Target, dCTP deaminase from Methanomicrobiales: MIISSDEIIERVNSGNLTLEPYSEGSQQPASYDLRAGEDYILKKGECTLVHSMEKVGLPADLAATLMCRSSFGRRGVLIGGGYVDPGFRGNLTLCLVNMGPDDVPLTTGERCVQIIMHEVRDGKVLYDGRYQDSEGSVEARN

Starting design, a 63-residue minibinder: MKKYKVIVKFEYKSGSSDQLAMYLEEEEIGEFEKNAKKAFVSWKKHMDEEEPGKLIIKREEIN

The predicted pose of the binder on its target:
């Protein structure tokens, strides 16, 4: 079940859900628009690792999926592997894949990727991986 | 002049996928498909998964 704006706001206000810094302009009816943490150029034919401005912290009963905003989709930009486990805390690394004909500029603070919160029934297991409490963009660790 | 809906899908081992649809003129399809293949290779370099899944490209004429 997808979480509404009212519940997102309630959970943020209580500290149960982290979206820091929170922006009212990013709040949508059933999602939140994550903003770019720095300037990027999404080069055509490449995957660019973009860190979110927001630190995201999910409780045990929420997971999330990520989707590019429609303006990026129309330009041929896809987000790859957009799933966030319960218990994750840190800035997100957004894997933006540009398949379009042009390089796409992305400026600091620009809303680029929607995060959609999903309820996890009987959620008790928390994320405990190598990206926990990440700051900025993080390359895959081998 | 023919127009197409071109669907690109990254299909993962889990059975889940990410996809994008583009509406392109016939002469634009070649570059788009080339860029999609390059971008998929670039994407695989950043994945944690041992096997990244597959790229699917499908075109549908709409005129």
């Amino acid at each position: 079940m997808i979480i509404s704006s009212d519940e997102i706001i309630e959970r943020v206000n209580s500290g149960n859900l982290t979206l820091e810094p929170y922006s009212e302009g990013s709040q949508q009816p059933a999602s939140y628009d994550l903003r770019a943490g720095e300037d990027y150029i999404l080069k055509k034919g490449e995957c660019t690792l973009v860190h979110s401005m927001e630190k995201v912290g999910l409780p045990a009963d929420l997971a999330a999926t990520l989707m590019c905003r429609s303006s990026f989709g129309r330009r041929g930009v896809l987000i790859g592997g957009g799933y966030v486990d319960p218990g994750f805390r840190g800035n997100l690394t957004l894997c933006l894949v540009n398949m379009g004909p042009d390089d796409v500029p992305l400026t600091t603070g620009e809303r680029c990727v929607q995060i959609i919160m999903h309820e996890v029934r009987d959620g008790k297991v928390l994320y405990d991986g190598r990206y926990q409490d990440s700051e900025g963009s993080v390359e895959a660790r081998n | 002049m023919k127009k197409y809906k071109v669907i690109v899908k990254f299909e993962y081992k889990s059975g889940s996928s990410d996809q994008l649809a583009m509406y392109l003129e016939e002469e634009e399809i070649g570059e788009f498909e080339k860029n999609a293949k390059k971008a998929f290779v670039s994407w695989k370099k950043h994945m944690d998964e041992e096997e990244p899944g597959k790229l699917i490209i499908k075109r549908e004429e709409i005129n």

All structures and binding effects described here come from computation, and none has been measured in the laboratory.

The site is a largely hydrophobic patch formed by the target's C47, L49, L78, C95, V97 and M99. Glycines, among them G45, G76, G80 and G81, leave the target's backbone accessible, and charged residues line the rim.

The binder covers this patch with two strands and a helix. From the strands, V8, F10 and L20 gather around the target's L78, V97 and M99, while Y12 and D18 hydrogen bond to the backbone of target G81. The binder's helix runs from F32, against target M99, past A39, against target G45, to W43 and H46, beside target C47. Just beyond it, binder D48 forms a salt bridge with target R130. Each trial edits the binder and is compared with the best design so far, initially the starting design.

Trial 1, H46I, is predicted to leave binding about the same. Isoleucine keeps the histidine's packing against target C47 and L49 but cannot make its hydrogen bond to target E139, and binder W43 loses touch with target C95. The hydrogen bond therefore seems to contribute little, as is common for polar contacts near solvent. The edit is not kept.

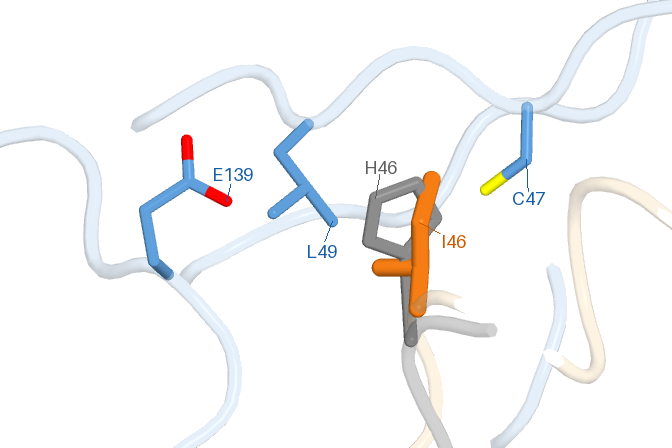
H46I beside target C47, L49 and E139, with the old side chain in gray, the new one in orange and target residues in blue. Throughout, dashed lines are the polar contacts of just the one model drawn; the text counts only contacts that most of the models share.

Trial 2, F10E/H46F/D48L, is predicted to diminish binding greatly and is discarded. The variant has no reliable placement on the target, so only the old contacts offer clues. F10E puts a charge where a ring lay against target L78, V97 and M99, D48L removes the partner of target R130, and H46F enlarges the side chain beside target C47 and L49. Burying a carboxylate is a plausible cost, but the effects cannot be separated.

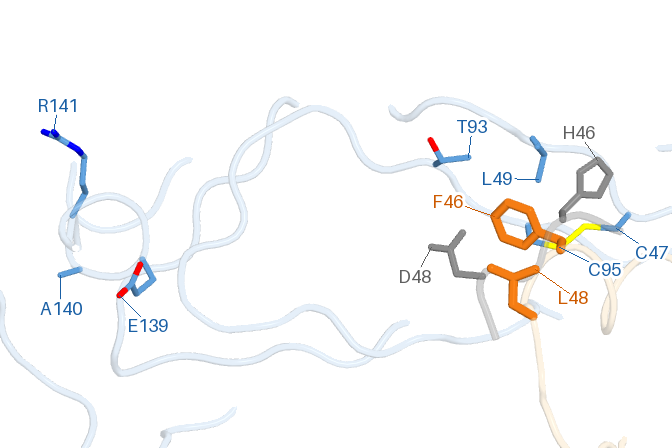
H46F and D48L, with target residues including C47, L49 and E139.

In trial 3, L20F/A39K/D48S is expected to hurt binding severely, and the starting design stays. No trustworthy bound arrangement emerges. Binder L20 normally nestles among target G73, G76, L78 and M99, and binder A39 lies close enough to target G45 for their backbones to hydrogen bond. Larger side chains could crowd either spot, while serine cannot replace the salt bridge to target R130.

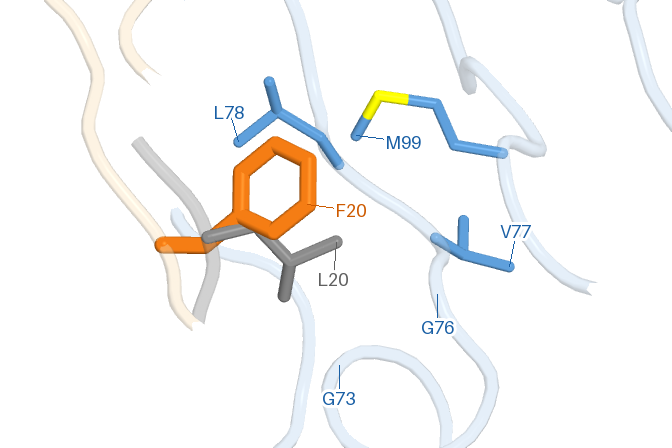
L20F, with the variant laid onto the earlier design's pose, among target G73, G76, V77, L78 and M99.

Trial 4, K34E, is predicted to boost binding and is carried forward. Neither lysine nor glutamate at this helix position makes a lasting contact with the target. Elsewhere, binder F10 loses its contact with target M99, and binder H46 its hydrogen bond to target E139. These changes do not explain the gain, though the charge reversal might act through the helix or through longer-range electrostatics.

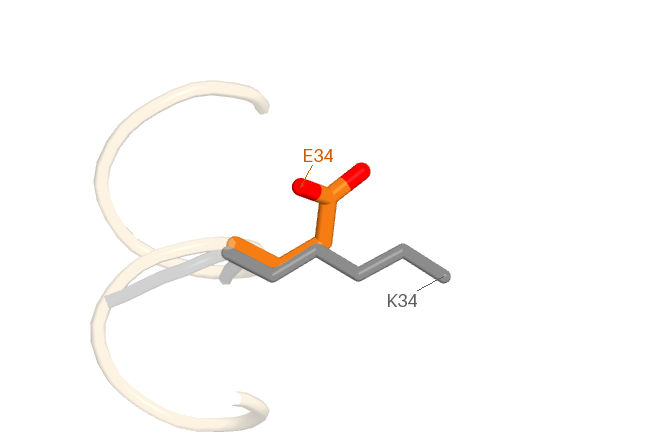
K34E on the binder, with no target residue close enough to draw.

Trial 5 makes W43F, which is expected to help binding greatly. In the best design so far, this helix tryptophan rests on target C47, C95 and V97. Phenylalanine retains those contacts and also reaches target G80. The smaller ring probably seats more comfortably on this hydrophobic surface while still presenting a flat aromatic face. W43F joins K34E in the design.

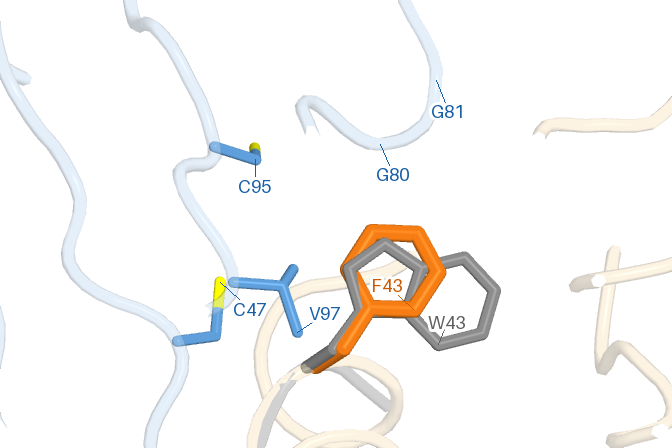
W43F beside target C47, G80, G81, C95 and V97.

Trial 6, E27D, has no appreciable effect on predicted binding and is not retained. The edit shortens an acidic side chain on the helix without changing its charge. Neither version engages the target consistently, which fits the neutral result.

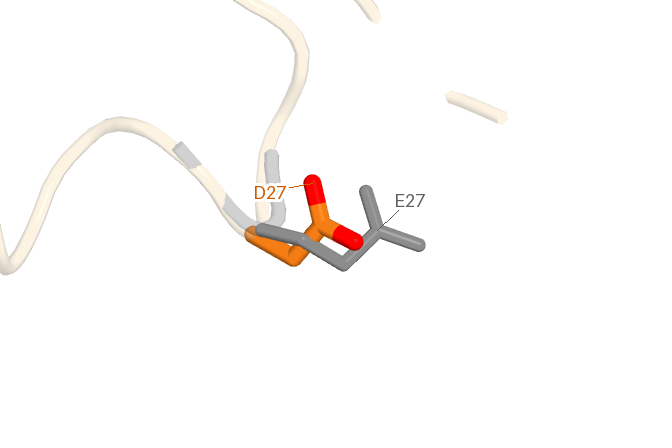
E27D on the binder, with no target residue near enough to show.

In trial 7, I29V/E51F/P52V is predicted to boost binding. Binder position 29 is in the helix and positions 51 and 52 are in the following loop, and none holds a steady target contact before or after. The only new contact is between binder N35 and target G45. An indirect adjustment of the helix or loop is possible, but no single edit can be credited. All three are carried forward with K34E and W43F.

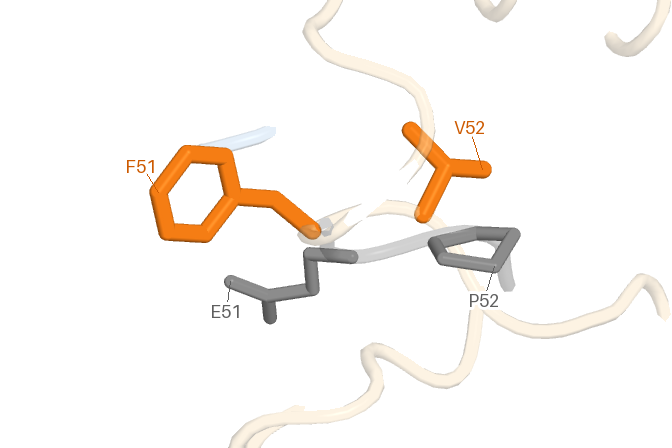
E51F and P52V, with no target residue within drawing distance.

Trial 8, L20Y/E31L/F43I, is predicted to diminish binding sharply and is dropped. Tyrosine at position 20 keeps target L78 and gains a hydrogen bond to the backbone of target I79, but gives up G73, G76 and M99. Isoleucine at 43 holds target C47 and V97 while losing G80 and C95. Leucine at 31 touches target P101 just as glutamate did. Binder F10, Y12 and M22 also lose packing, which suggests a widespread loss of fit that the new hydrogen bond cannot repay.

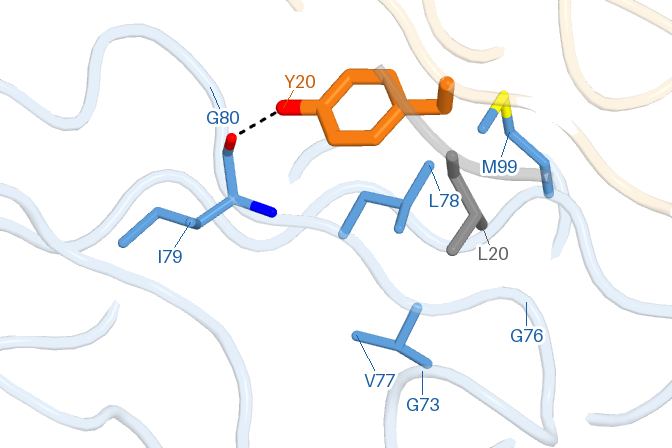
L20Y among target residues including G73, G76, L78, I79 and M99.

Trial 9, Y12L/L20E/N35S, is expected to hurt binding badly and is set aside. The complex cannot be modelled with confidence. Leucine lacks the hydroxyl of binder Y12, a residue that hydrogen bonds to the backbone of target G81, and serine may be too short to reach target G100 as binder N35 does. L20E meanwhile brings a charge to the hydrophobic surface of target L78 and M99. Any of these could contribute.

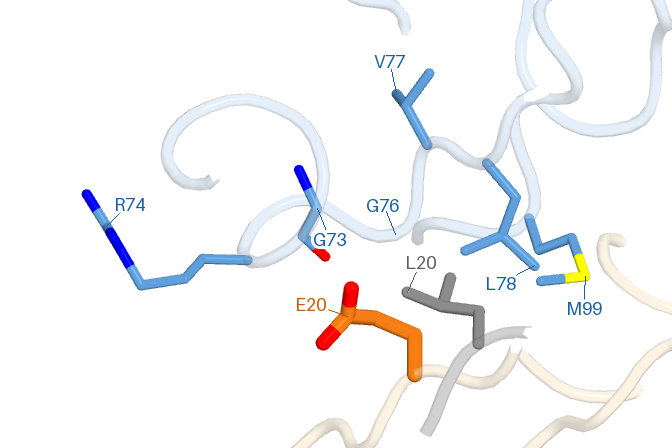
L20E with target G73, R74, G76, V77, L78 and M99.

With D18S, trial 10 leaves predicted binding essentially unchanged. On the second strand, serine preserves the contact with target L78 and the hydrogen bond to the backbone of target G81, and adds another to the backbone of target I79. The negative charge appears unnecessary here, and the added bond may merely replace one with water. The design keeps D18.

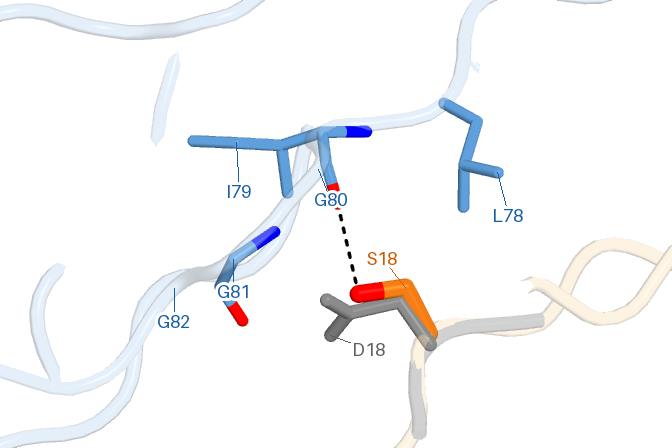
D18S alongside the target stretch from L78 to G82.

Trial 11, F32Y, is expected to neither help nor hurt. Both rings lie against target M99 from the binder's helix, and the added hydroxyl finds no partner on the target. The shared ring seems to supply what matters, and F32 stays.

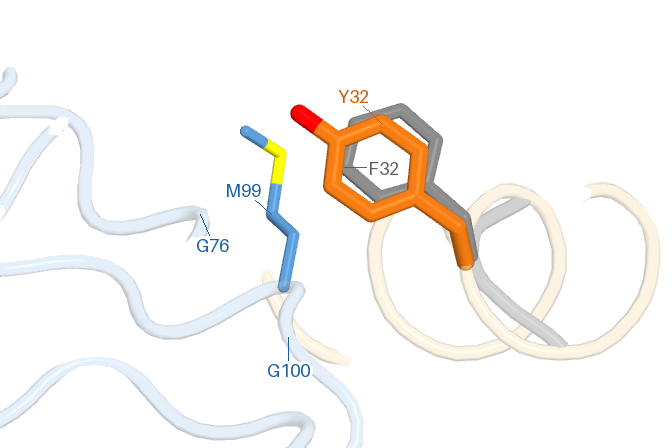
F32Y near target G76, M99 and G100.

In trial 12, A39S is predicted to make little difference and is not adopted. Serine maintains the backbone-to-backbone hydrogen bond with target G45 and the packing against target G45 and E46. A hydroxyl is apparently a small enough addition to fit where the helix approaches the target so closely.

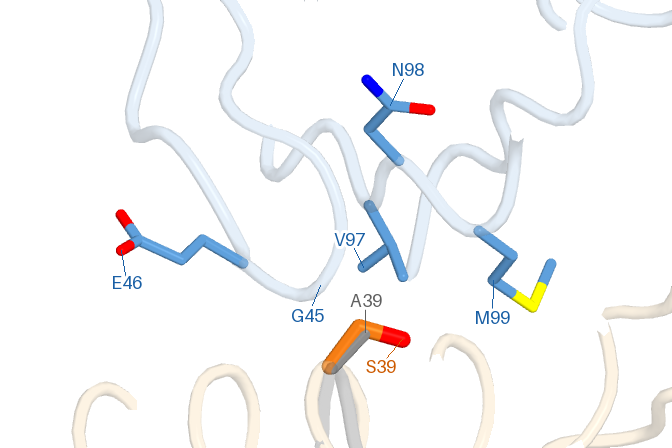
A39S beside target G45, E46, V97, N98 and M99.

Trial 13, A39W, is predicted to diminish binding drastically, so alanine remains. No dependable binding pose is found. Since alanine and serine both fit against target G45 and E46, the likely problem is size: an indole would hold the helix away and disrupt the backbone hydrogen bond. The lysine in trial 3 is consistent with this reading, although it comes with other edits.

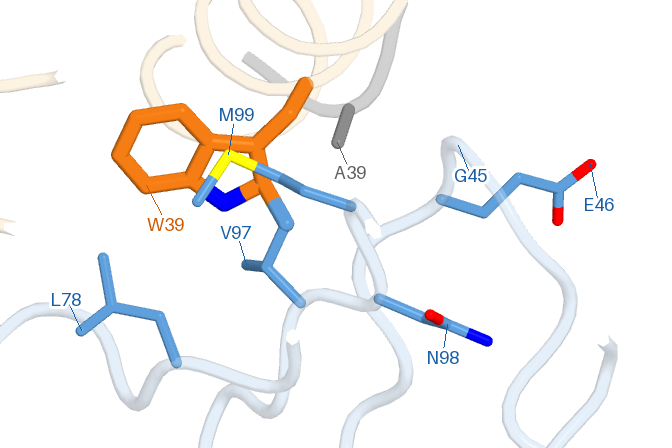
A39W with target residues including G45, E46, V97 and M99.

Trial 14, F32A, is expected to hurt binding and is not kept. Alanine only grazes target M99, where phenylalanine made a proper contact. Binder L20 picks up target V77 and binder M22 trades target R74 for M99, while binder E31 loses target P101. These shifts apparently fail to make up for the missing ring. Together with the tolerated tyrosine, this suggests that position 32 needs bulk.

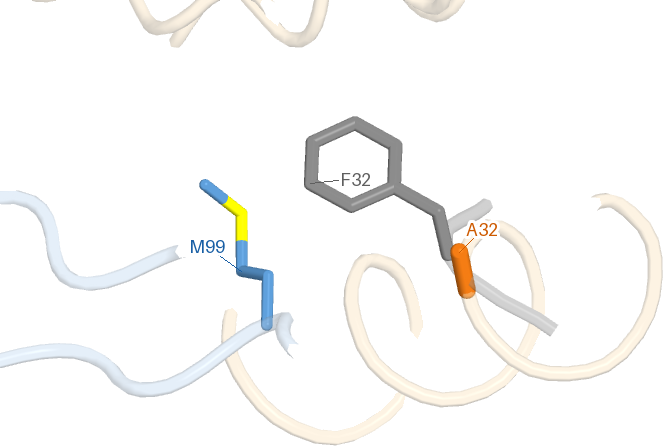
F32A next to target M99.

In trial 15, V8E/K38R/D48R is predicted to diminish binding heavily and is rejected. Glutamate on the first strand still touches target M99, setting a charge against a nonpolar side chain. Arginine at 38 lies against target G45 as lysine did, whereas arginine at 48 loses the salt bridge and may repel target R130. Binder F32 gains target G100, but binder Y12 and L20 lose packing with target G81 and L78, respectively. The two charge changes are the likelier causes, though neither is tested alone.

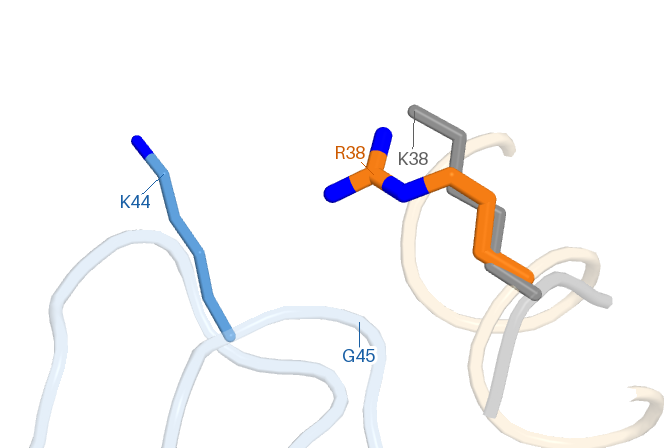
K38R beside target K44 and G45.

Trial 16, M22F, is expected to hurt binding greatly, and methionine is retained. On the second strand, the ring keeps target R74 and G76 and adds R75. However, binder L20 comes away from target L78, and binder N35 from target G45. A rigid ring at the edge may shift the binder in a way that flexible methionine does not, gaining a peripheral contact at the expense of more central ones.

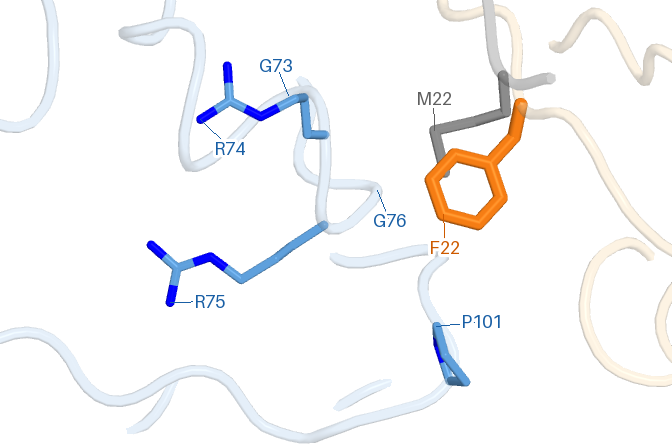
M22F near target G73, R74, R75, G76 and P101.

Trial 17, F43W, is predicted to diminish binding, so F43 stays. The restored tryptophan touches target C47, G80 and V97 but misses C95, whereas just before trial 5 it misses G80. Both comparisons favor phenylalanine, which points to overall fit more than to any one contact.

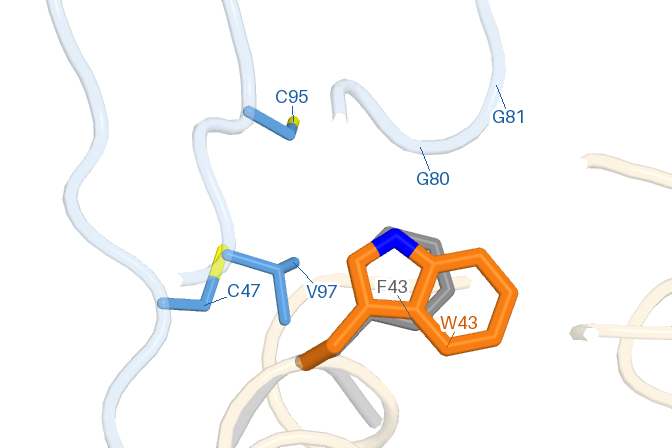
F43W against target C47, G80, G81, C95 and V97.

The best design overall is the one from trial 7, carrying I29V/K34E/W43F/E51F/P52V. Its interface is modelled with confidence, and it is predicted to bind far better than the starting design.

Final design: MKKYKVIVKFEYKSGSSDQLAMYLEEEEVGEFEENAKKAFVSFKKHMDEEFVGKLIIKREEIN

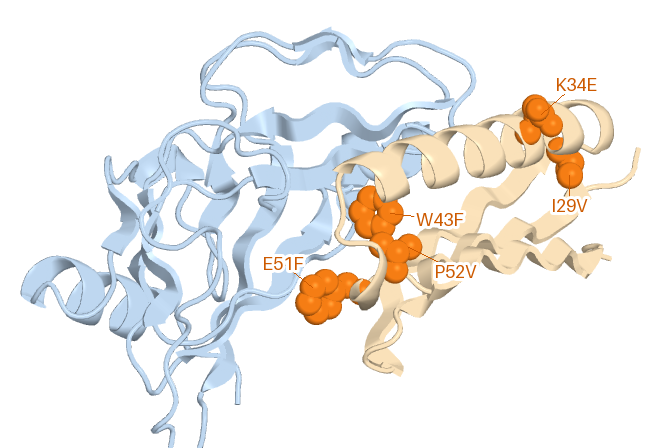
The whole final complex, with the target in pale blue, the binder in pale orange and the side chains that differ from the start as orange spheres.

The predictions favor a binder that covers the target's hydrophobic patch with closely sized side chains. The clearest preference is for phenylalanine over tryptophan at binder position 43, facing target C47, G80, C95 and V97. Position 32 does best with a ring against target M99, either phenylalanine or tyrosine. Position 39 needs a small residue, alanine or serine, beside target G45, and position 22 favors methionine over phenylalanine. Nonpolar V8, F10 and L20 on the binder's strands are worth preserving, although the evidence for them comes only from combined edits.

Around that core, the favored design hydrogen bonds to the target's backbone through Y12, D18, N35, A39, S42 and H46, and pairs D48 with target R130. The separate value of most of these links is untested, and positions 18 and 46 accept serine and isoleucine, respectively. Positions outside the interface also deserve attention, since K34E and the combined I29V/E51F/P52V improve predicted binding without steady target contacts. The predictions argue against bulk where the helix meets target G45, against stripping the ring from position 32 and, more tentatively, against placing charges on the hydrophobic patch or giving up the acid opposite target R130.